Biochemist: The target is Immunity protein 8 from Bacteroidota: MEDFELWLEFENVDYSGSDVENEFCNIQVDLPDGRHYGINVWTYKFLNSAILQDEKSGNNLNGLYLPSPDLFVRELTRDCIEKVIADILRHGDIENVLNPSVIL

The starting binder is a nanobody, numbered sequentially rather than by an antibody scheme: EVQLLESGGGEVQPGGSLRLSCAASGFTFRYYIMSWYRQAPGKQREWVSIIFARGVTYYAESVKGRFTISRDNAKNTLYLQMSSLRAEDTAVYYCARVRNWFLEPEDESVIDYWGQGTLVTVKP

Predicted structure:
């Protein structure tokens, strides 16, 4: 099941000047059978930025922990996200690969 | 501790305007999708508007063109500018932080934290 449509938040805003390897974004995946998924995506490098921000602000016990995103990727580009979602769907349904606590 | 504190509610004449604010603390506000909901007396709570972390906005059909959601990430504050107010807009308005399921606002399970609400009364 590799036939899907993507909405990418970064395509709907001024993304110029962004470091695609150090960013966060929301996406939506729409499947042909009518299922759709809102997915919070971070890059690997953005995790470190988020930890440092919590340390500075004192949030989450001064960065001792943080609530995770749904998905980590190397970069936030359409090409990367398309390949990642296609690979996830090849292994099964999105809800079986991503954090189950999102499916309550 | 995550806190969402709404303000700016009150009484207004039909056709009037109000601006609601929601002060956020205990989390990094700019990373999160934020939304407004409202609940009129005796009715189910309903979605009003949503703003994504990067500023993309959507509105319920009943408020489109009259309400404007915005955010100030430097002040950790969410806003709802309401204009052309009608009696049917009378409700308690809630600030809400959206969890990971941002595209089904009618399903309140997408919300992990709620504010206490602020009352807006549009006089008959």
């Amino acid at each position: 099941m590799e036939d899907f449509e993507l909405w990418l938040e970064f395509e709907n805003v001024d993304y110029s000047g962004s470091d695609v390897e150090n960013e966060f974004c929301n996406i939506q995946v729409d499947l042909p059978d009518g299922r759709h998924y809102g997915i919070n995506v971070w890059t690997y490098k953005f995790l470190n930025s988020a930890i440092l921000q919590d340390e500075k602000s004192g949030n989450n016990l001064n960065g001792l922990y943080l609530p995770s995103p749904d998905l980590f990727v190397r970069e936030l580009t359409r090409d990367c996200i398309e390949k990642v979602i296609a690979d996830i769907l090849r292994h099964g349904d999105i809800e079986n690969v991503l954090n189950p606590s999102v499916i309550l | 501790e995550v806190q969402l504190l709404e303000s700016g509610g009150g009484e207004v004449q039909p056709g009037g305007s109000l601006r609601l604010s929601c002060a956020a603390s205990g989390f990094t506000f700019r990373y999160y999708i934020m939304s407004w909901y409202r609940q009129a007396p005796g009715k189910q709570r309903e979605w009003v508007s949503i703003i994504f972390a990067r500023g993309v906005t959507y509105y319920a059909e009943s408020v489109k063109g009259r309400f404007t959601i915005s955010r100030d990430n430097a002040k950790n504050t969410l806003y709802l500018q309401m204009s052309s107010l009608r009696a049917e807009d009378t409700a308690v308005y809630y600030c809400a932080r959206v969890r990971n399921w941002f595209l089904e606002p009618e399903d309140e399970s997408v919300i992990d934290y709620w504010g206490q609400g602020t009352l807006v009364t549009v006089k008959p």

Where does it sit?

Structural biologist: Every structure and outcome here is computed, not measured. CDR2 meets the target's strands around W7, E9, F24 and N26. CDR1 reaches the target helix carrying F46, and CDR3 lies near target H36 to G38.

Biochemist: Each step is compared with the incumbent, the best design so far. Binder N100, in CDR3, hydrogen-bonds to target D70. How would binding shift with N100G?

Structural biologist: It would likely weaken greatly, so N100 stays. No reliable binding arrangement emerges. Glycine removes the polar side chain and may loosen the loop.

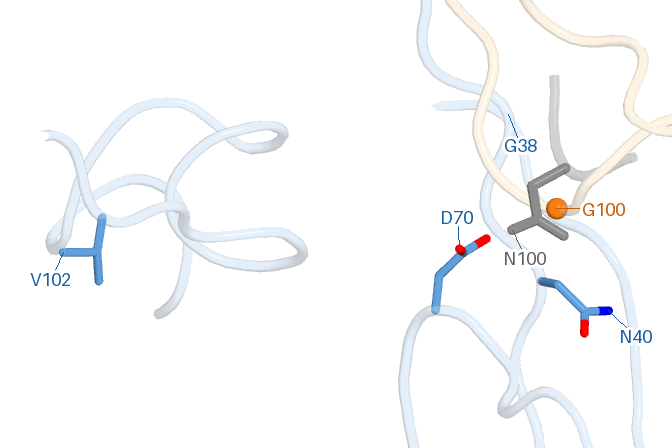
N100G near target N40 and D70, with the old side chain gray, the new orange and target residues blue. Throughout, dashed lines are the polar contacts of just the one model drawn; only those that persist from model to model count as bonds in the text.

Biochemist: In CDR2, A53 touches target F24 and bonds through its backbone to target E9. In CDR3, E104 hydrogen-bonds to target H36. What are A53L and E104Q together likely to do?

Structural biologist: Likely enhance binding, and both carry forward. L53 keeps the old contacts and adds target C25, N26 and N40, while Q104 has no stable partner. Binder G55 gains a backbone bond to target E9. Leucine plausibly fills spare room, though neither substitution is tested alone.

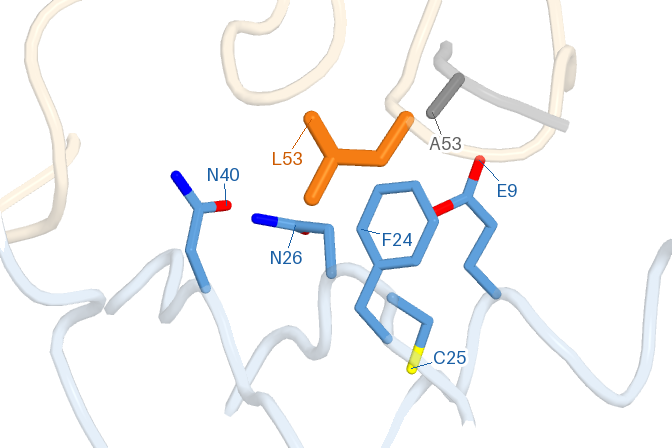
A53L among target E9, F24, C25, N26 and N40.

Biochemist: With L53 against target F24 to N26 and N40, does L53R push affinity up or down?

Structural biologist: Far down, by prediction, so leucine remains. The binder finds no convincing placement, perhaps because this niche cannot accommodate a long, charged side chain.

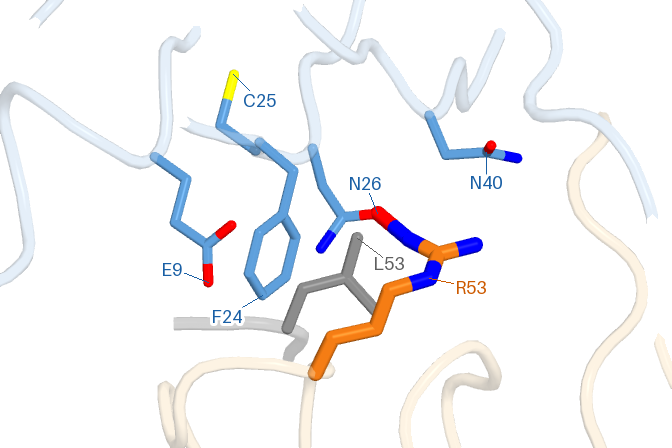
L53R beside target F24, C25, N26 and N40.

Biochemist: V56, in CDR2, rests against target W7, E9 and N12. Evaluate the effect of V56S.

Structural biologist: Predicted affinity drops sharply, and valine stays. The modelled complex is too uncertain to read. Serine may give up useful nonpolar contact with the tryptophan.

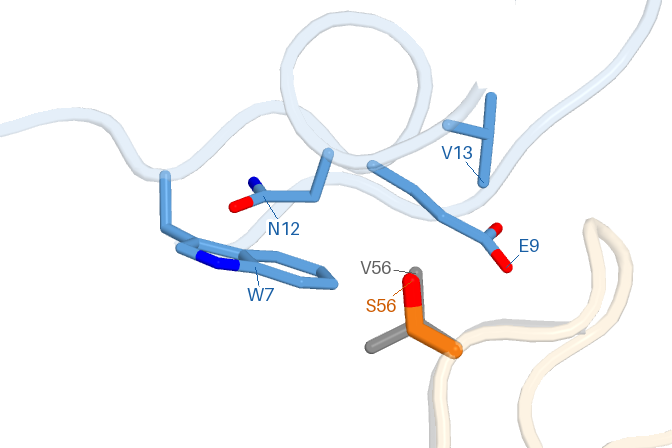
V56S, laid onto the earlier design's pose, near target W7, E9 and N12.

Biochemist: Threonine keeps the branched shape that valine presents to those residues. Would you classify binding with V56T as increased, decreased or unchanged?

Structural biologist: Greatly decreased in the prediction, so the incumbent stands. T56 only grazes target E9, N12 and V13. With shape nearly preserved, the hydroxyl is the likely problem.

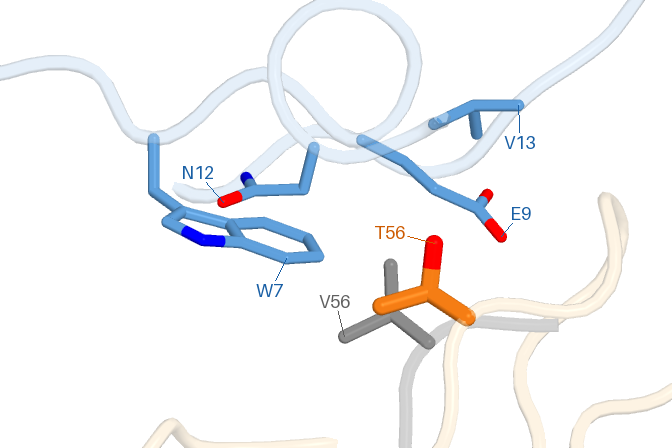
V56T beside target W7, E9, N12 and V13.

Biochemist: R54, in CDR2, forms a salt bridge with target E23, touches V13, F24 and C25, and bonds through its backbone to E9. How would binding shift with R54I?

Structural biologist: It would probably strengthen, and I54 joins the incumbent. The salt bridge goes, but the other contacts persist and target F10 is added. This largely nonpolar patch seems to value hydrophobic packing over a charge pair.

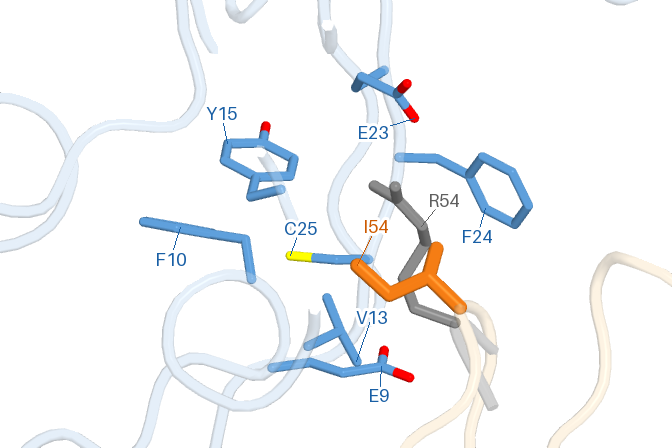
R54I among target F10, V13, E23 and F24.

Biochemist: Back to binder V56, against target W7, E9 and N12. What's V56A likely to do?

Structural biologist: Likely enhance binding, so alanine is adopted. It still touches target W7 and E9 and adds a backbone hydrogen bond to E9. Binder Y58 gains a bond to target N12, and binder F102 meets target H36. A small side chain without a hydroxyl may let the loop settle closer.

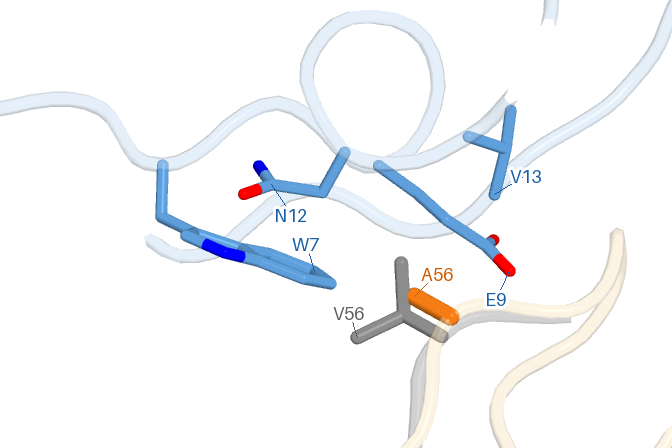
V56A near target W7, E9 and N12.

Biochemist: In CDR2, F52 lies against target W7, E9 and N26, while I54 covers the patch around target F10. Do F52S and I54R together push affinity up or down?

Structural biologist: Steeply down, as modelled, and neither is kept. S52 only hydrogen-bonds to target E9, while R54 trades the patch for target Y15 and E23. Lost packing at either position could be responsible.

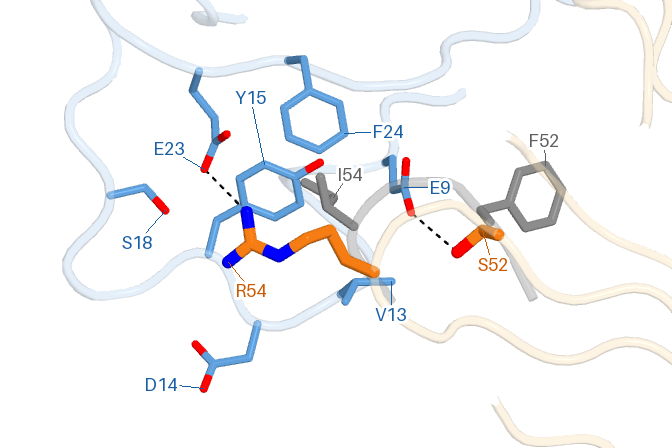
F52S and I54R with target E9, V13, Y15, E23 and F24.

Biochemist: Y31, in CDR1, touches target F24, W42 and F46. Binder Y58 leans on target W7 and hydrogen-bonds to it and N12. Evaluate Y31V with Y58D.

Structural biologist: Expected affinity decreases, so both tyrosines stay. V31 reaches the same aromatic residues, but D58 makes no lasting contact. Losing Y58's interactions is a plausible cause, though the smaller valine could contribute.

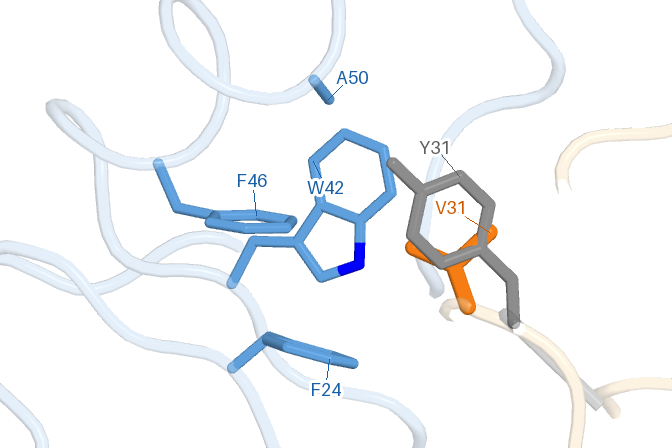
Y31V against target F24, W42 and F46.

Biochemist: Take binder F52, on target W7, E9 and N26, and I54, on the nonpolar patch, again. How would you classify F52G with I54K?

Structural biologist: Predicted binding is much decreased, and the pair is dropped. G52 hardly reaches target E9. K54 pairs with target E23 but misses F10 and V13, and binder Y58 loses its hydrogen bonds. A salt bridge apparently cannot cover these losses.

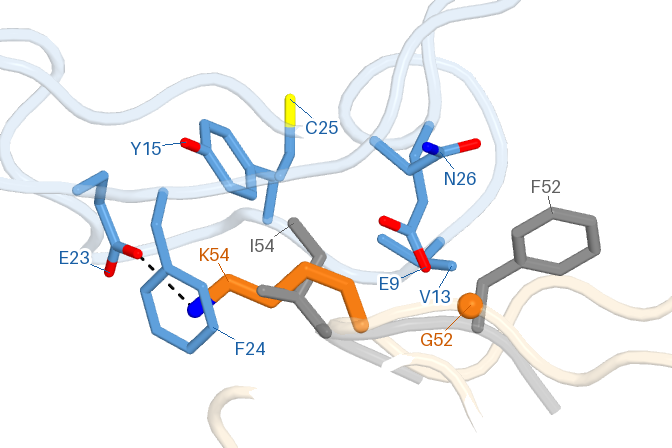
F52G and I54K near target E9, E23, F24 and N26.

Biochemist: Binder A56 touches target W7 and bonds to E9, while binder Q104 just brushes target H36. How would binding shift with A56T and Q104T?

Structural biologist: It would likely weaken substantially, so the incumbent holds. T56 still touches W7 and E9 but loses the backbone bond, and T104 has no consistent contact. That fits threonine's earlier showing at 56, although this step cannot separate the substitutions.

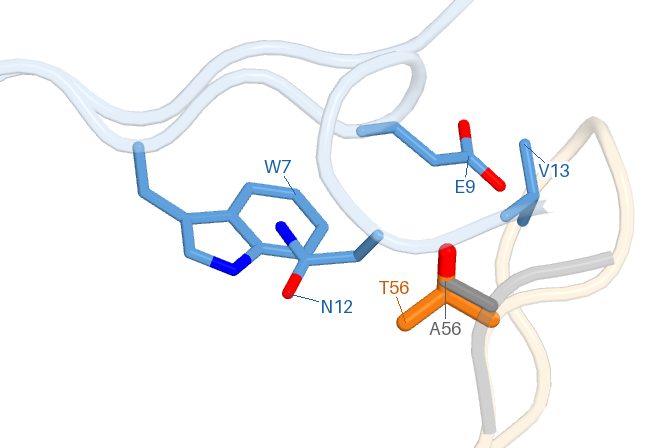
A56T beside target W7, E9 and N12.

Biochemist: Binder I54 contacts target E9, F10, V13, F24 and C25. What's I54R alone likely to do?

Structural biologist: Likely diminish binding severely, so isoleucine stays. Arginine regains target E23 but loses F10, while binder Y58 and F102 let go of target N12 and H36, respectively. This supports a hydrophobic preference at 54.

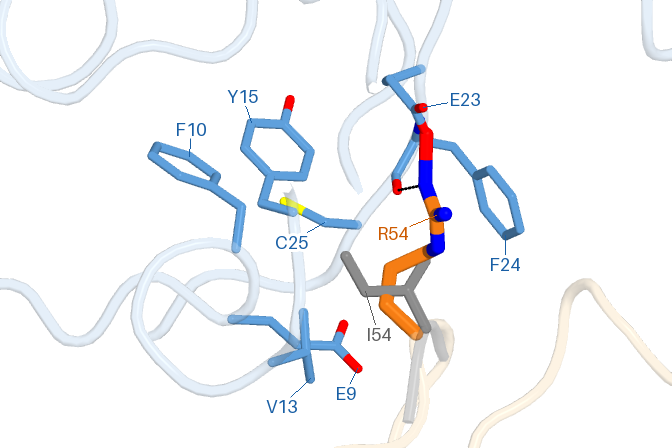
I54R among target F10, V13, E23 and F24.

Biochemist: Binder L53 sits against target F24 to N26 and N40, and binder N100 now hydrogen-bonds to that N40. Do L53H and N100T push affinity up or down?

Structural biologist: Far down in the prediction, and neither carries forward. Both new residues bond to target N40, T100 through its backbone, but H53 loses target C25 and binder A56 loses its bond to E9. Histidine may be too polar here, though T100 could share the blame.

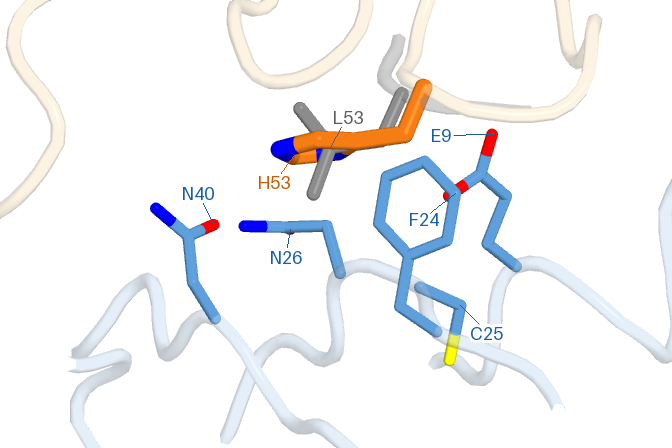
L53H with target F24, C25, N26 and N40.

Biochemist: Evaluate L53F, which puts a nonpolar ring in leucine's niche by target F24 and N40.

Structural biologist: Computed affinity decreases greatly, so leucine is retained. F53 touches the same residues, so its contacts don't explain the drop. The rigid ring may simply fit less well.

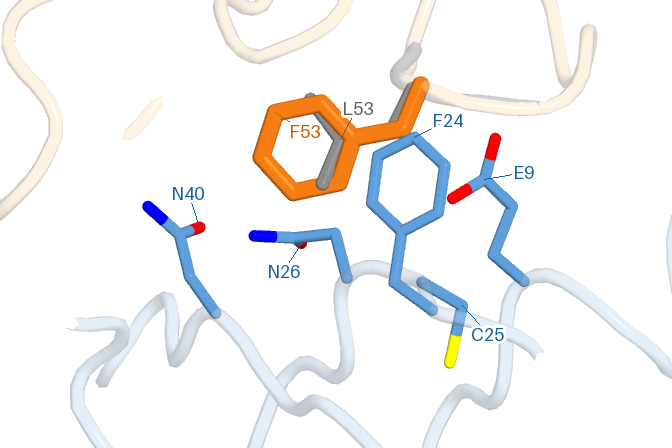
L53F beside target F24, C25, N26 and N40.

Biochemist: With binder I54 on the target's F10 patch and binder N100 bonded to target N40, classify I54R plus N100W.

Structural biologist: Modelled binding is strongly decreased, leaving the incumbent in place. R54 exchanges target F10 for E23, and W100 leaves N40 for target S68 and P69. I54R is already costly alone, so tryptophan's effect is unclear.

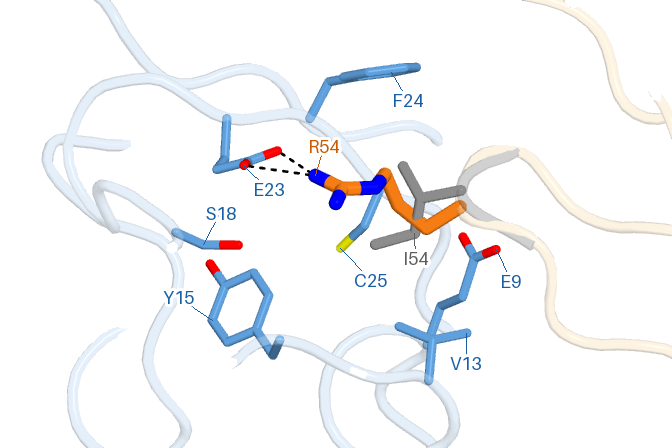
I54R near target E9, V13, E23 and F24.

Biochemist: Binder Y31 meets target F24, W42 and F46, and I54 still covers its patch. How would binding shift with Y31F and I54R?

Structural biologist: It would likely weaken, so neither is adopted. F31 keeps those aromatic partners, while R54 again gains target E23 and loses F10. The setback is milder than with I54R alone, hinting that the tyrosine hydroxyl is dispensable.

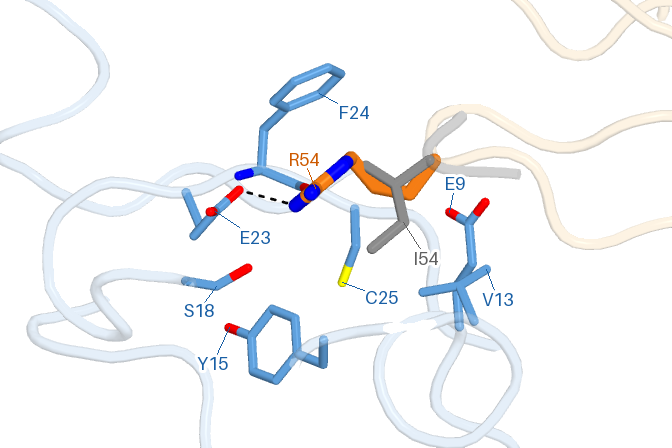
I54R with target V13, E23, F24 and C25.

Biochemist: Which design comes out best?

Structural biologist: The one carrying A53L, R54I, V56A and E104Q, predicted to bind far better than the start: EVQLLESGGGEVQPGGSLRLSCAASGFTFRYYIMSWYRQAPGKQREWVSIIFLIGATYYAESVKGRFTISRDNAKNTLYLQMSSLRAEDTAVYYCARVRNWFLQPEDESVIDYWGQGTLVTVKP

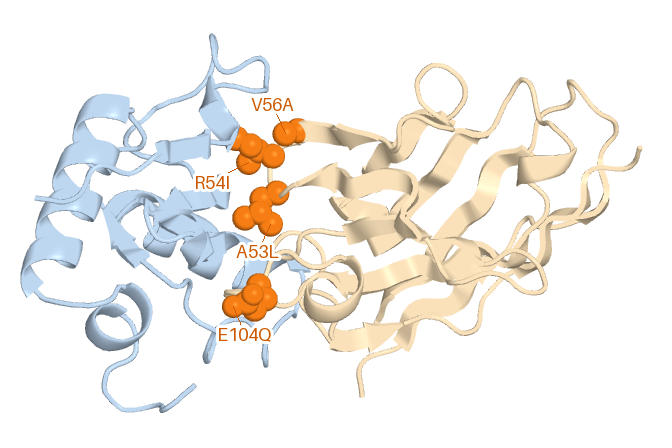
The whole complex, target pale blue and binder pale orange, with side chains that differ from the start as orange spheres.

Biochemist: So what does this target want from a binder?

Structural biologist: The predictions favor a CDR2 whose backbone, from 53 to 56, hydrogen-bonds to target E9, with nonpolar side chains sized to fit. That means leucine at 53 by target N26 and N40, isoleucine at 54 on target F10 and V13, and alanine at 56 beside target W7.

They also favor keeping the binder's surrounding aromatics: F52 and Y58 on target W7, and a ring at 31 against target F24, W42 and F46, though that evidence comes from paired substitutions. In CDR3, N100 supplies a hydrogen bond, while W101 and F102, never varied, cover target H36 to I39.

They argue against arginine or rings at 53, positive charge at 54 despite the available salt bridge, hydroxyls at 56 and glycine at 100.